# Mutational analysis of a nanobody designed against ZapA

The target was the cell division protein ZapA from Lacticaseibacillus, possibly represented here by a single domain. Its site comprised two strand segments and part of a nearby helix.

Target sequence: MAERKRRFKAVIDGKEYTIIGPGTTAHFEAVTTLLNQRLAALREASPKLTKEDAAVLLAFNALSDQVDQAAAQQKTEEPDA

The binder was a 124-residue nanobody (VHH) with the starting sequence: QWQLVESGGGLVQAGGSLRLSCTASGRSISNANFGWYRQTAGNEREWVAYIDKDGDTFYADSVKGRFTISRDNAKNTVYLQMNSLKPEDTAVYYCAAGDSNGEFYIIDFIFDSWGQGTPVTVSS

Predicted starting complex, target first:
Amino acid sequence: MAERKRRFKAVIDGKEYTIIGPGTTAHFEAVTTLLNQRLAALREASPKLTKEDAAVLLAFNALSDQVDQAAAQQKTEEPDA
Amino acid sequence: QWQLVESGGGLVQAGGSLRLSCTASGRSISNANFGWYRQTAGNEREWVAYIDKDGDTFYADSVKGRFTISRDNAKNTVYLQMNSLKPEDTAVYYCAAGDSNGEFYIIDFIFDSWGQGTPVTVSS
């Protein structure tokens, strides 16, 4: 079955974008929130970064998290002692 | 990339209709997404309509219910049927194309192939 596609308006780092793709509104909102949180942290830590370099670093960090999550999913979670 | 040629623009009275065509060459459009945009002098280009490779369509609020985007992959052509035209629709209309390389698209900057535009004038 094809995933339902929708139009979603996101405000990312103060700029409005129109995004089209599959997923729920809750999914788009969660991604937008994470993007804004990470961009704000980068701007605060390194205000001299160009927008291009900040986007590359953001993407790298997001992919690094994905790799870490995939590795962690191969392990059985230990109960607290 | 695609080479895109728009046609079908012209002068029309308010309340009238026009059908714009965007014929692509160089590659098949079967895996491409398309948009129509319009621009008036001194203003930023405005998104009007979008159609993806699967035939799903999306519209700007200002044209929803009046304009219809469609595609004919066999003819390598995308259309914009414009009904109930208003003087505010006067603009140069541009067709734009981009590859379908992912699941999400940001229509504000996704397209890298553009036509030269076809002028539409709606007289009151």
């Amino acid at each position: 079955m094809a995933e339902r596609k929708r139009r979603f308006k996101a405000v990312i780092d103060g700029k409005e974008y129109t995004i089209i793709g599959p997923g729920t509104t809750a999914h788009f909102e969660a991604v937008t929130t994470l993007l804004n949180q990470r961009l704000a942290a980068l701007r605060e830590a390194s205000p001299k970064l160009t927008k291009e370099d900040a986007a590359v670093l953001l993407a790298f960090n997001a992919l690094s998290d994905q790799v870490d999550q995939a590795a962690a999913q191969q392990k059985t979670e230990e109960p607290d002692a | 990339q695609w080479q895109l040629v728009e046609s079908g623009g012209g002068l029309v009275q308010a309340g009238g209709s026009l059908r714009l065509s965007c014929t692509a060459s160089g590659r098949s459009i079967s895996n491409a997404n398309f948009g129509w945009y319009r621009q008036t002098a001194g203003n930023e280009r405005e998104w009007v309509a979008y159609i993806d490779k699967d035939g799903d369509t999306f519209y700007a609020d200002s044209v929803k219910g009046r304009f219809t985007i469609s595609r004919d992959n066999a003819k390598n052509t995308v259309y914009l049927q414009m009904n109930s035209l208003k003087p505010e629709d006067t603009a140069v209309y541009y067709c734009a194309a981009g590859d379908s390389n992912g699941e999400f698209y940001i229509i504000d900057f996704i397209f890298d192939s553009w036509g030269q535009g076809t002028p539409v004038t709606v007289s009151s």

Numbering runs sequentially along each chain and follows no antibody scheme. However reasonable they appear, all structures and binding effects described here were computed, not measured. Each variant was made from, and compared with, the parent sequence, meaning the best design up to that point. All mutations were in the binder.

Variant 1. Where Y59->E and I107->H were made, predicted affinity fell sharply. In the parent sequence, the backbone of Y59 in CDR2 hydrogen-bonded to target R7, while I107 in CDR3 paired its backbone with target T18 and lay against target T18 and I20. The variant could not be placed reliably. A polar histidine may have suited the greasy surface of target I20 poorly, although the two mutations were not separated.

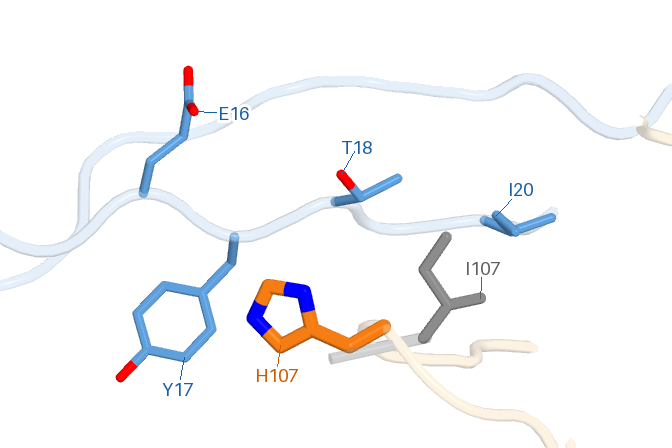
I107->H beside target T18 and I20, with the old side chain in gray, the new one in orange and target residues in blue. In every panel, a dashed line is a polar contact in that particular model; the discussion ignores those that don't recur across predictions.

Variant 2. With Y50->M and D108->W, the binder was expected to bind much less tightly. Y50 in CDR2 had rested on target I20, and D108 in CDR3 had hydrogen-bonded to the backbone of target T18. No dependable complex emerged. Tryptophan cannot accept a hydrogen bond as aspartate does, and methionine lacks a flat ring, so either change could have contributed.

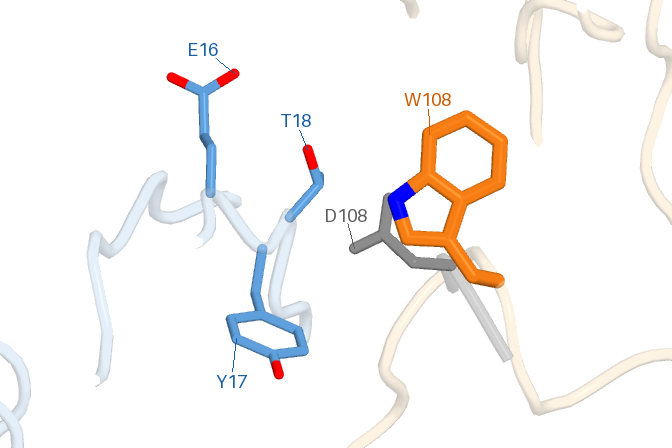
D108->W with target E16, Y17 and T18.

Variant 3. The outcome of F58->R and I106->S was a large predicted loss of binding. F58 in CDR2 had covered target K5, R6 and I20, and I106 in CDR3 had leaned on target Y17. The new contacts were uncertain, but arginine plausibly met repulsion from the basic strand, while serine offered little nonpolar surface to the tyrosine ring.

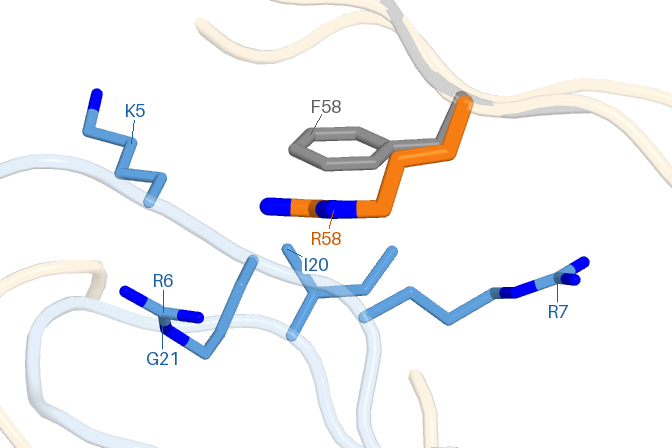
F58->R, overlaid on the parent pose, near target K5, R6, R7 and I20.

Variant 4. Together, G102->R and F104->Y in CDR3 pushed modelled binding downward. G102 had made no stable target contact, whereas F104 had sat against target G21, P22 and F28. Without a trustworthy pose the cause remained open; one possibility was that the loop tolerated a bulky, charged residue poorly in place of flexible glycine.

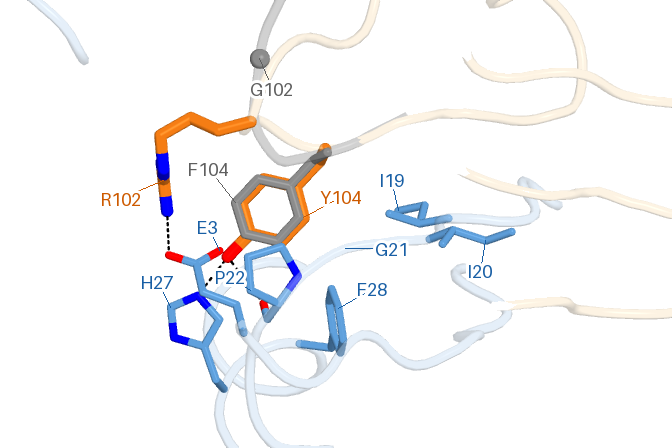
G102->R and F104->Y with target G21, P22, H27 and F28.

Variant 5. Where F58->Y and I107->T were introduced, computed affinity dropped steeply. Both original side chains had touched target I20, and the variant had no well-defined binding mode. Each mutation added a hydroxyl with little change in shape, suggesting that burying such a group near target I20 was costly at one position or both.

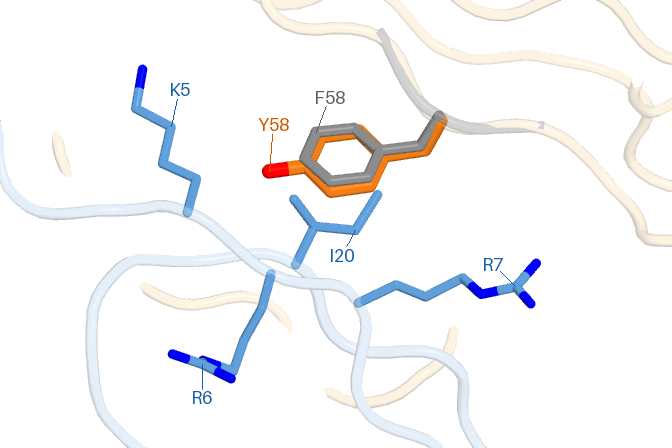
F58->Y, superimposed on the parent pose, beside target K5, R6, R7 and I20.

Variant 6. With D56->I and F58->L in CDR2, the binder was expected to bind less tightly. D56 had lain against target K5 and formed a salt bridge with it, and F58 had contacted the same lysine. Isoleucine cannot pair with that charge, and leucine may have covered the strand less fully, but the modelled complex was too uncertain to show either effect.

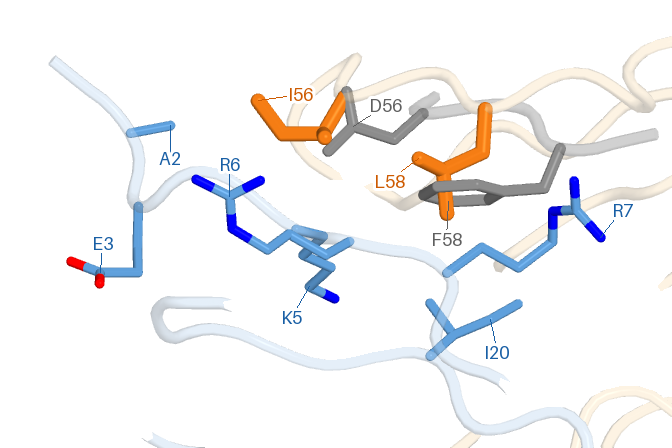
D56->I and F58->L near target K5, R6, R7 and I20.

Variant 7. The outcome of S28->T and F109->N was no real change in predicted binding. Position 28 in CDR1 had no lasting target contact before or after. In CDR3, N109 gave up the contact F109 had made with target Y17, which suggested that this ring was dispensable. Elsewhere, binder F104 gained contact with target I19, and binder Y59 lost its hydrogen bond to target R7. The parent sequence was retained.

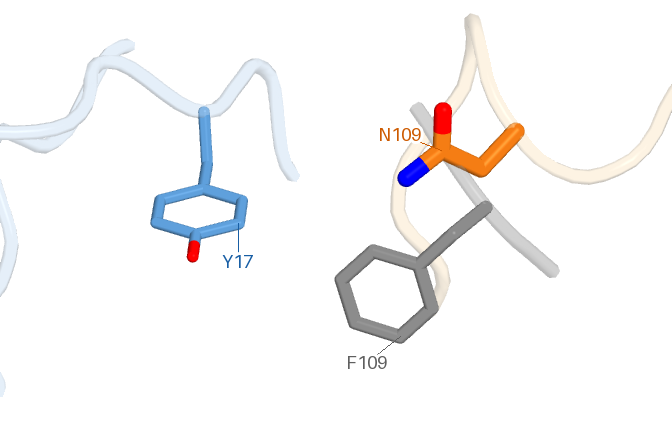
F109->N with target Y17.

Variant 8. Overall, F58->Q and Y105->N moved modelled binding in neither direction. Q58 hydrogen-bonded to the backbone of target K5 and lay against target R7 and I20, perhaps compensating for the lost ring. N105 in CDR3 kept the backbone pairing with target I20, which does not involve the side chain. Binder I106 gained contact with target I19, while binder D54 lost its salt bridge to target K5. Neither mutation was kept.

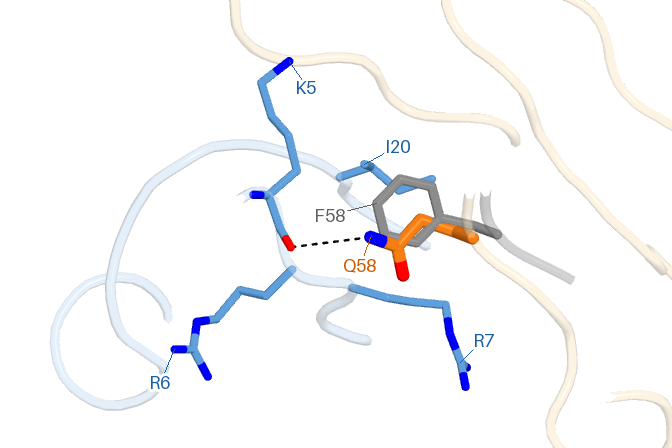
F58->Q alongside target K5, R6, R7 and I20.

Variant 9. Where Y59->W and F104->Y were made, predicted affinity climbed. W59 preserved the backbone hydrogen bond to target R7. Y104 retained the ring contacts with target G21, P22 and F28 and added a hydrogen bond to the backbone of target P22. That bond offered a plausible explanation, though W59 may also have contributed. The result further pointed to G102->R as the likelier liability in variant 4. Both mutations entered the parent sequence.

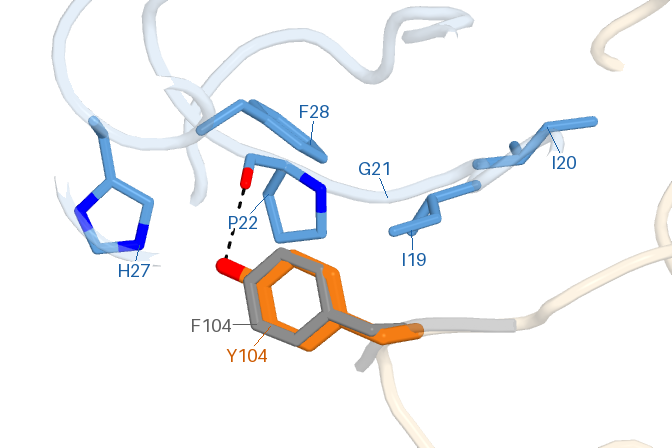
F104->Y among target G21, P22, H27 and F28.

Variant 10. With Y104->W and I107->Y, the binder was expected to bind far less tightly. Tryptophan removed the hydroxyl available to the backbone of target P22, and tyrosine placed a large ring where I107 had fitted against target T18 and I20. No reliable pose was obtained, so crowding at either position was only a conjecture.

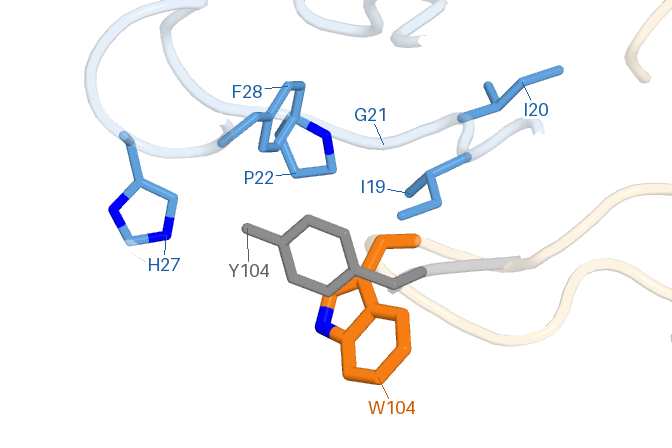
Y104->W near target G21, P22, H27 and F28.

Variant 11. The outcome of D56->N and Y104->D was a severe loss of computed binding. Asparagine removed the charge that had paired with target K5, and aspartate replaced the ring lying on target G21, P22 and F28. The binder's position became uncertain. Burying a carboxylate against this largely nonpolar patch would probably have been expensive.

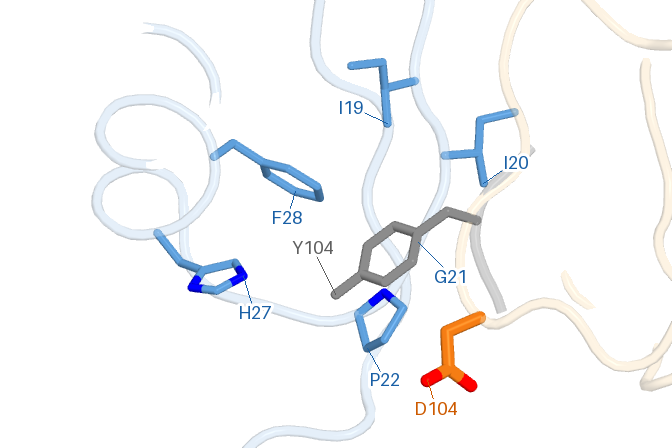
Y104->D with target G21, P22, H27 and F28.

Variant 12. In combination, D56->K and F58->P drove predicted binding far downward. Lysine put a like charge where D56 had bridged to target K5. Proline removed the ring that had covered target K5, R6 and I20, and may also have distorted the binder's backbone. These explanations rested on chemistry, since no credible complex was found.

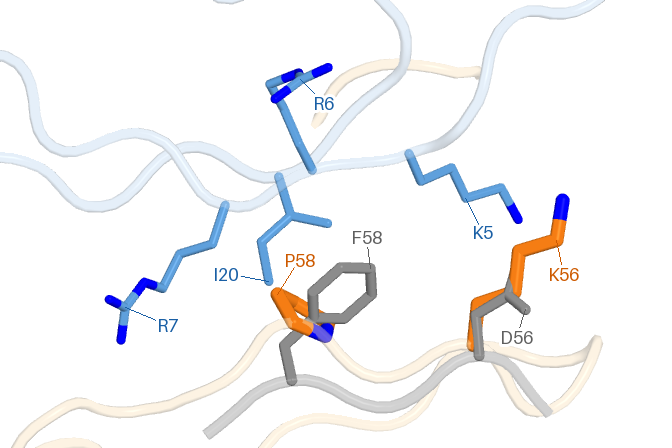
D56->K and F58->P, laid onto the parent pose, with target K5, R6, R7 and I20.

Variant 13. Where Y104->M and I106->Y were introduced, modelled affinity fell a long way. Methionine could not reproduce the hydrogen bond from Y104 to target P22, and tyrosine may have been too large for the place I106 had occupied against target Y17. The new contacts could not be assigned with confidence.

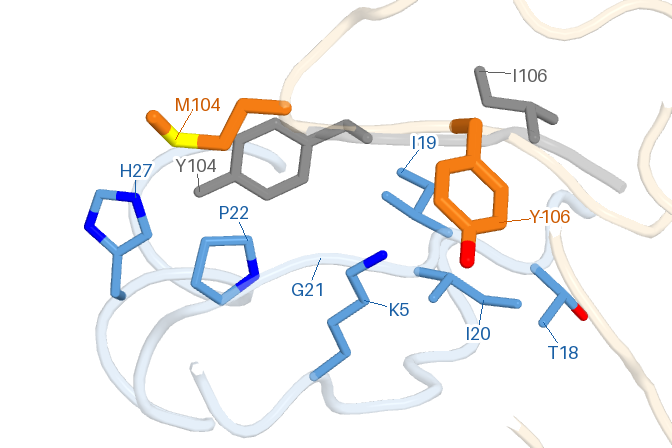
Y104->M and I106->Y along target T18 to P22.

Variant 14. With Y104->V and F109->I, the binder was expected to bind about as tightly as before. V104 kept only the contact with target F28, and I109 merely grazed target Y17, against which F109 had rested. The contacts did not explain why these losses cost so little, but a ring was evidently not essential at either position. The parent sequence stayed unchanged.

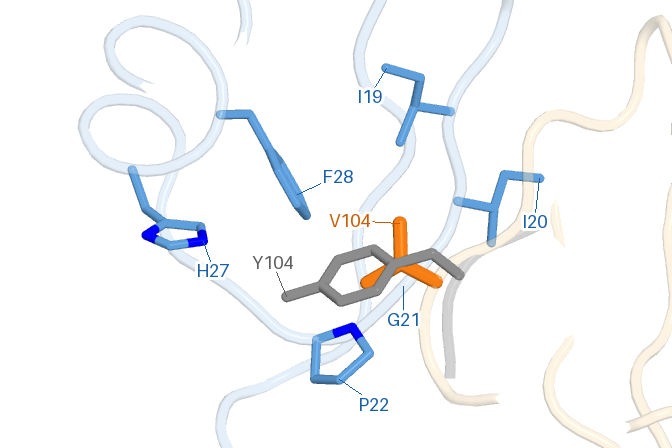
Y104->V beside target G21, P22, H27 and F28.

Variant 15. The outcome of G98->H and I110->V was a large predicted gain in binding. Neither CDR3 position held a persistent target contact before or after mutation, so direct contacts did not account for it. One or both changes may have steadied the loop in a shape suited to the target strand, for instance by removing the flexibility of glycine. Both were carried forward, joining W59 and Y104 in the parent sequence.

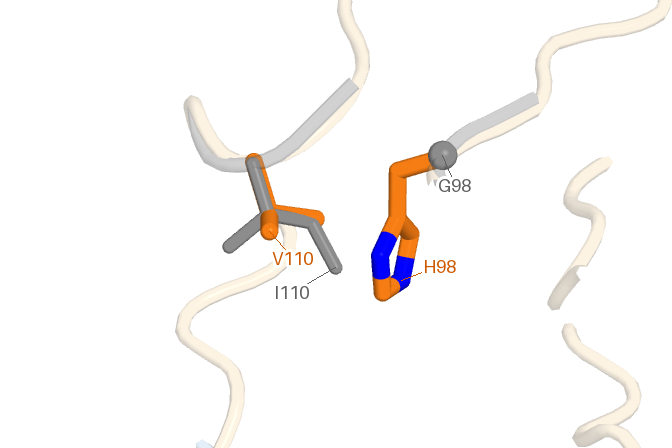
G98->H and I110->V, with no target residue near enough to be drawn.

Variant 16. Jointly, F58->Y and I106->Y pushed computed binding strongly downward. F58 had spanned target K5, R6 and I20, and I106 had met target Y17; the variant settled into no clear pose. Each mutation had already appeared in another strongly unfavorable pair, consistent with a poor fit for tyrosine, although neither was tested alone.

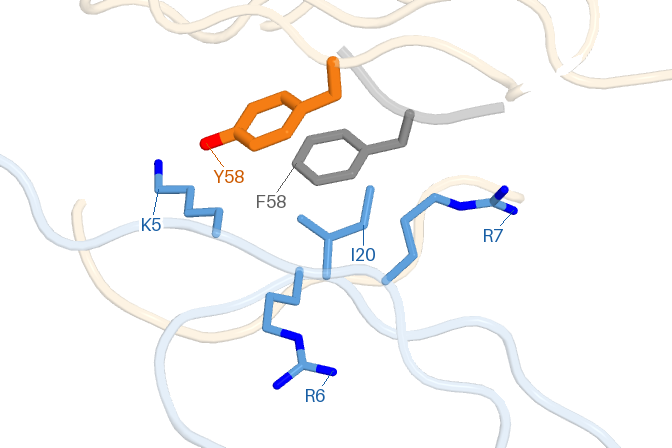
F58->Y next to target K5, R6, R7 and I20.

Variant 17. Where Y105->F and I106->S were made, predicted affinity declined. F105 maintained the backbone pairing with target I20. S106 only brushed target Y17, T18 and I19, whereas I106 had sat against target Y17. Loss of that hydrophobic contact was the more likely cause, and a new contact between binder Y104 and target I19 apparently did not offset it.

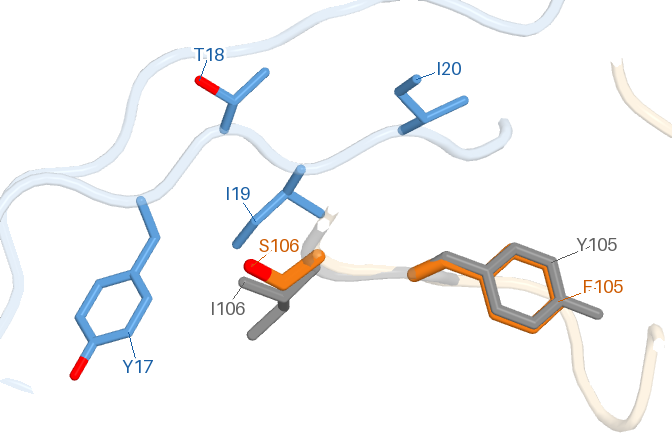
Y105->F and I106->S along target Y17 to I20.

Variant 18. With Y104->W and F109->L, the binder was expected to bind much more weakly. L109 still contacted target Y17. W104 kept target P22 and F28 and reached target I19 and H27, but lost the contact with target G21 and the hydrogen bond to target P22. Because valine had shed those same interactions without a net penalty in variant 14, an awkward fit of the larger indole was a likelier explanation than the missing bond alone.

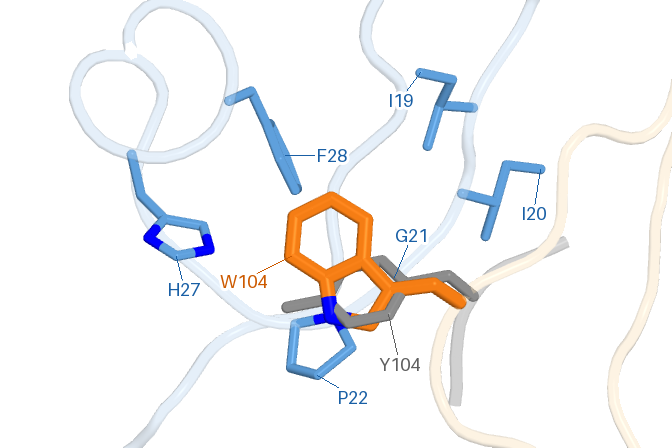
Y104->W with target I19, P22, H27 and F28.

Variant 19. The outcome of Y50->W and D52->Y in CDR2 was a loss of predicted binding. W50 remained against target I20. Y52 contacted target K5 and I20 and hydrogen-bonded to the backbone of the latter, but the salt bridge from D52 to target K5 disappeared, and binder D56 no longer packed against that lysine. The added contacts seemed a poor exchange for the charge pair, although W50 could have shared responsibility.

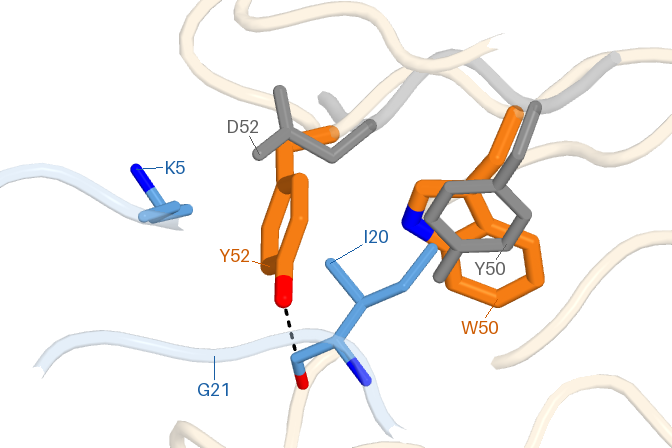
Y50->W and D52->Y near target K5, I20 and G21.

Variant 15 ranked highest overall. It carried Y59->W, G98->H, F104->Y and I110->V and was predicted to bind far better than the starting design, with a confidently modelled interface.

Final sequence: QWQLVESGGGLVQAGGSLRLSCTASGRSISNANFGWYRQTAGNEREWVAYIDKDGDTFWADSVKGRFTISRDNAKNTVYLQMNSLKPEDTAVYYCAAHDSNGEYYIIDFVFDSWGQGTPVTVSS

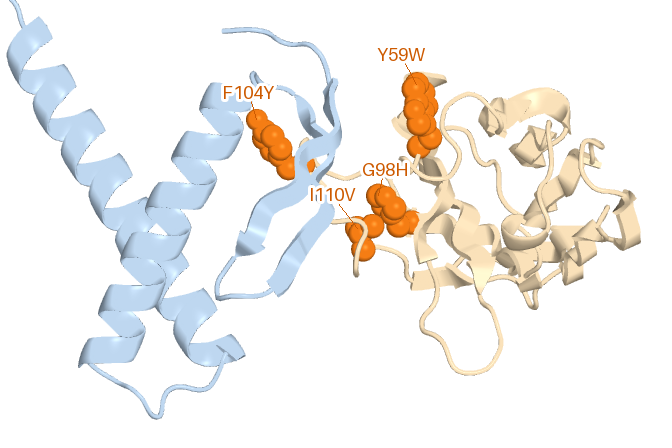
The whole final complex, with the target in pale blue, the binder in pale orange and the side chains that differ from the start as orange spheres.

The predictions favored a binder that met the target's basic strand with acidic side chains: D52, D54 and D56 around target K5, and framework D61 at target R7, which binder W47 and the backbone of W59 also contacted. They favored nonpolar cover for target I20, supplied by binder Y50, F58 and I107, although glutamine was tolerated at position 58 in one pair. CDR3 ran along the other strand, pairing the backbones of residues 105 and 107 with target I20 and T18, while D108 bonded to the backbone of target T18 and I106 lay on target Y17.

At binder position 104, the preferred design had a tyrosine that reached target P22 and F28, with valine an apparent alternative. The side chains at 105 and 109 appeared more permissive, and H98 with V110 was strongly favored despite making no stable target contact. Since every mutation came in a pair, the cautions remain inferences: the predictions argued against removing the acids at 52 and 56, replacing the isoleucines at 106 and 107 with polar or aromatic residues, and placing tryptophan or aspartate at 104.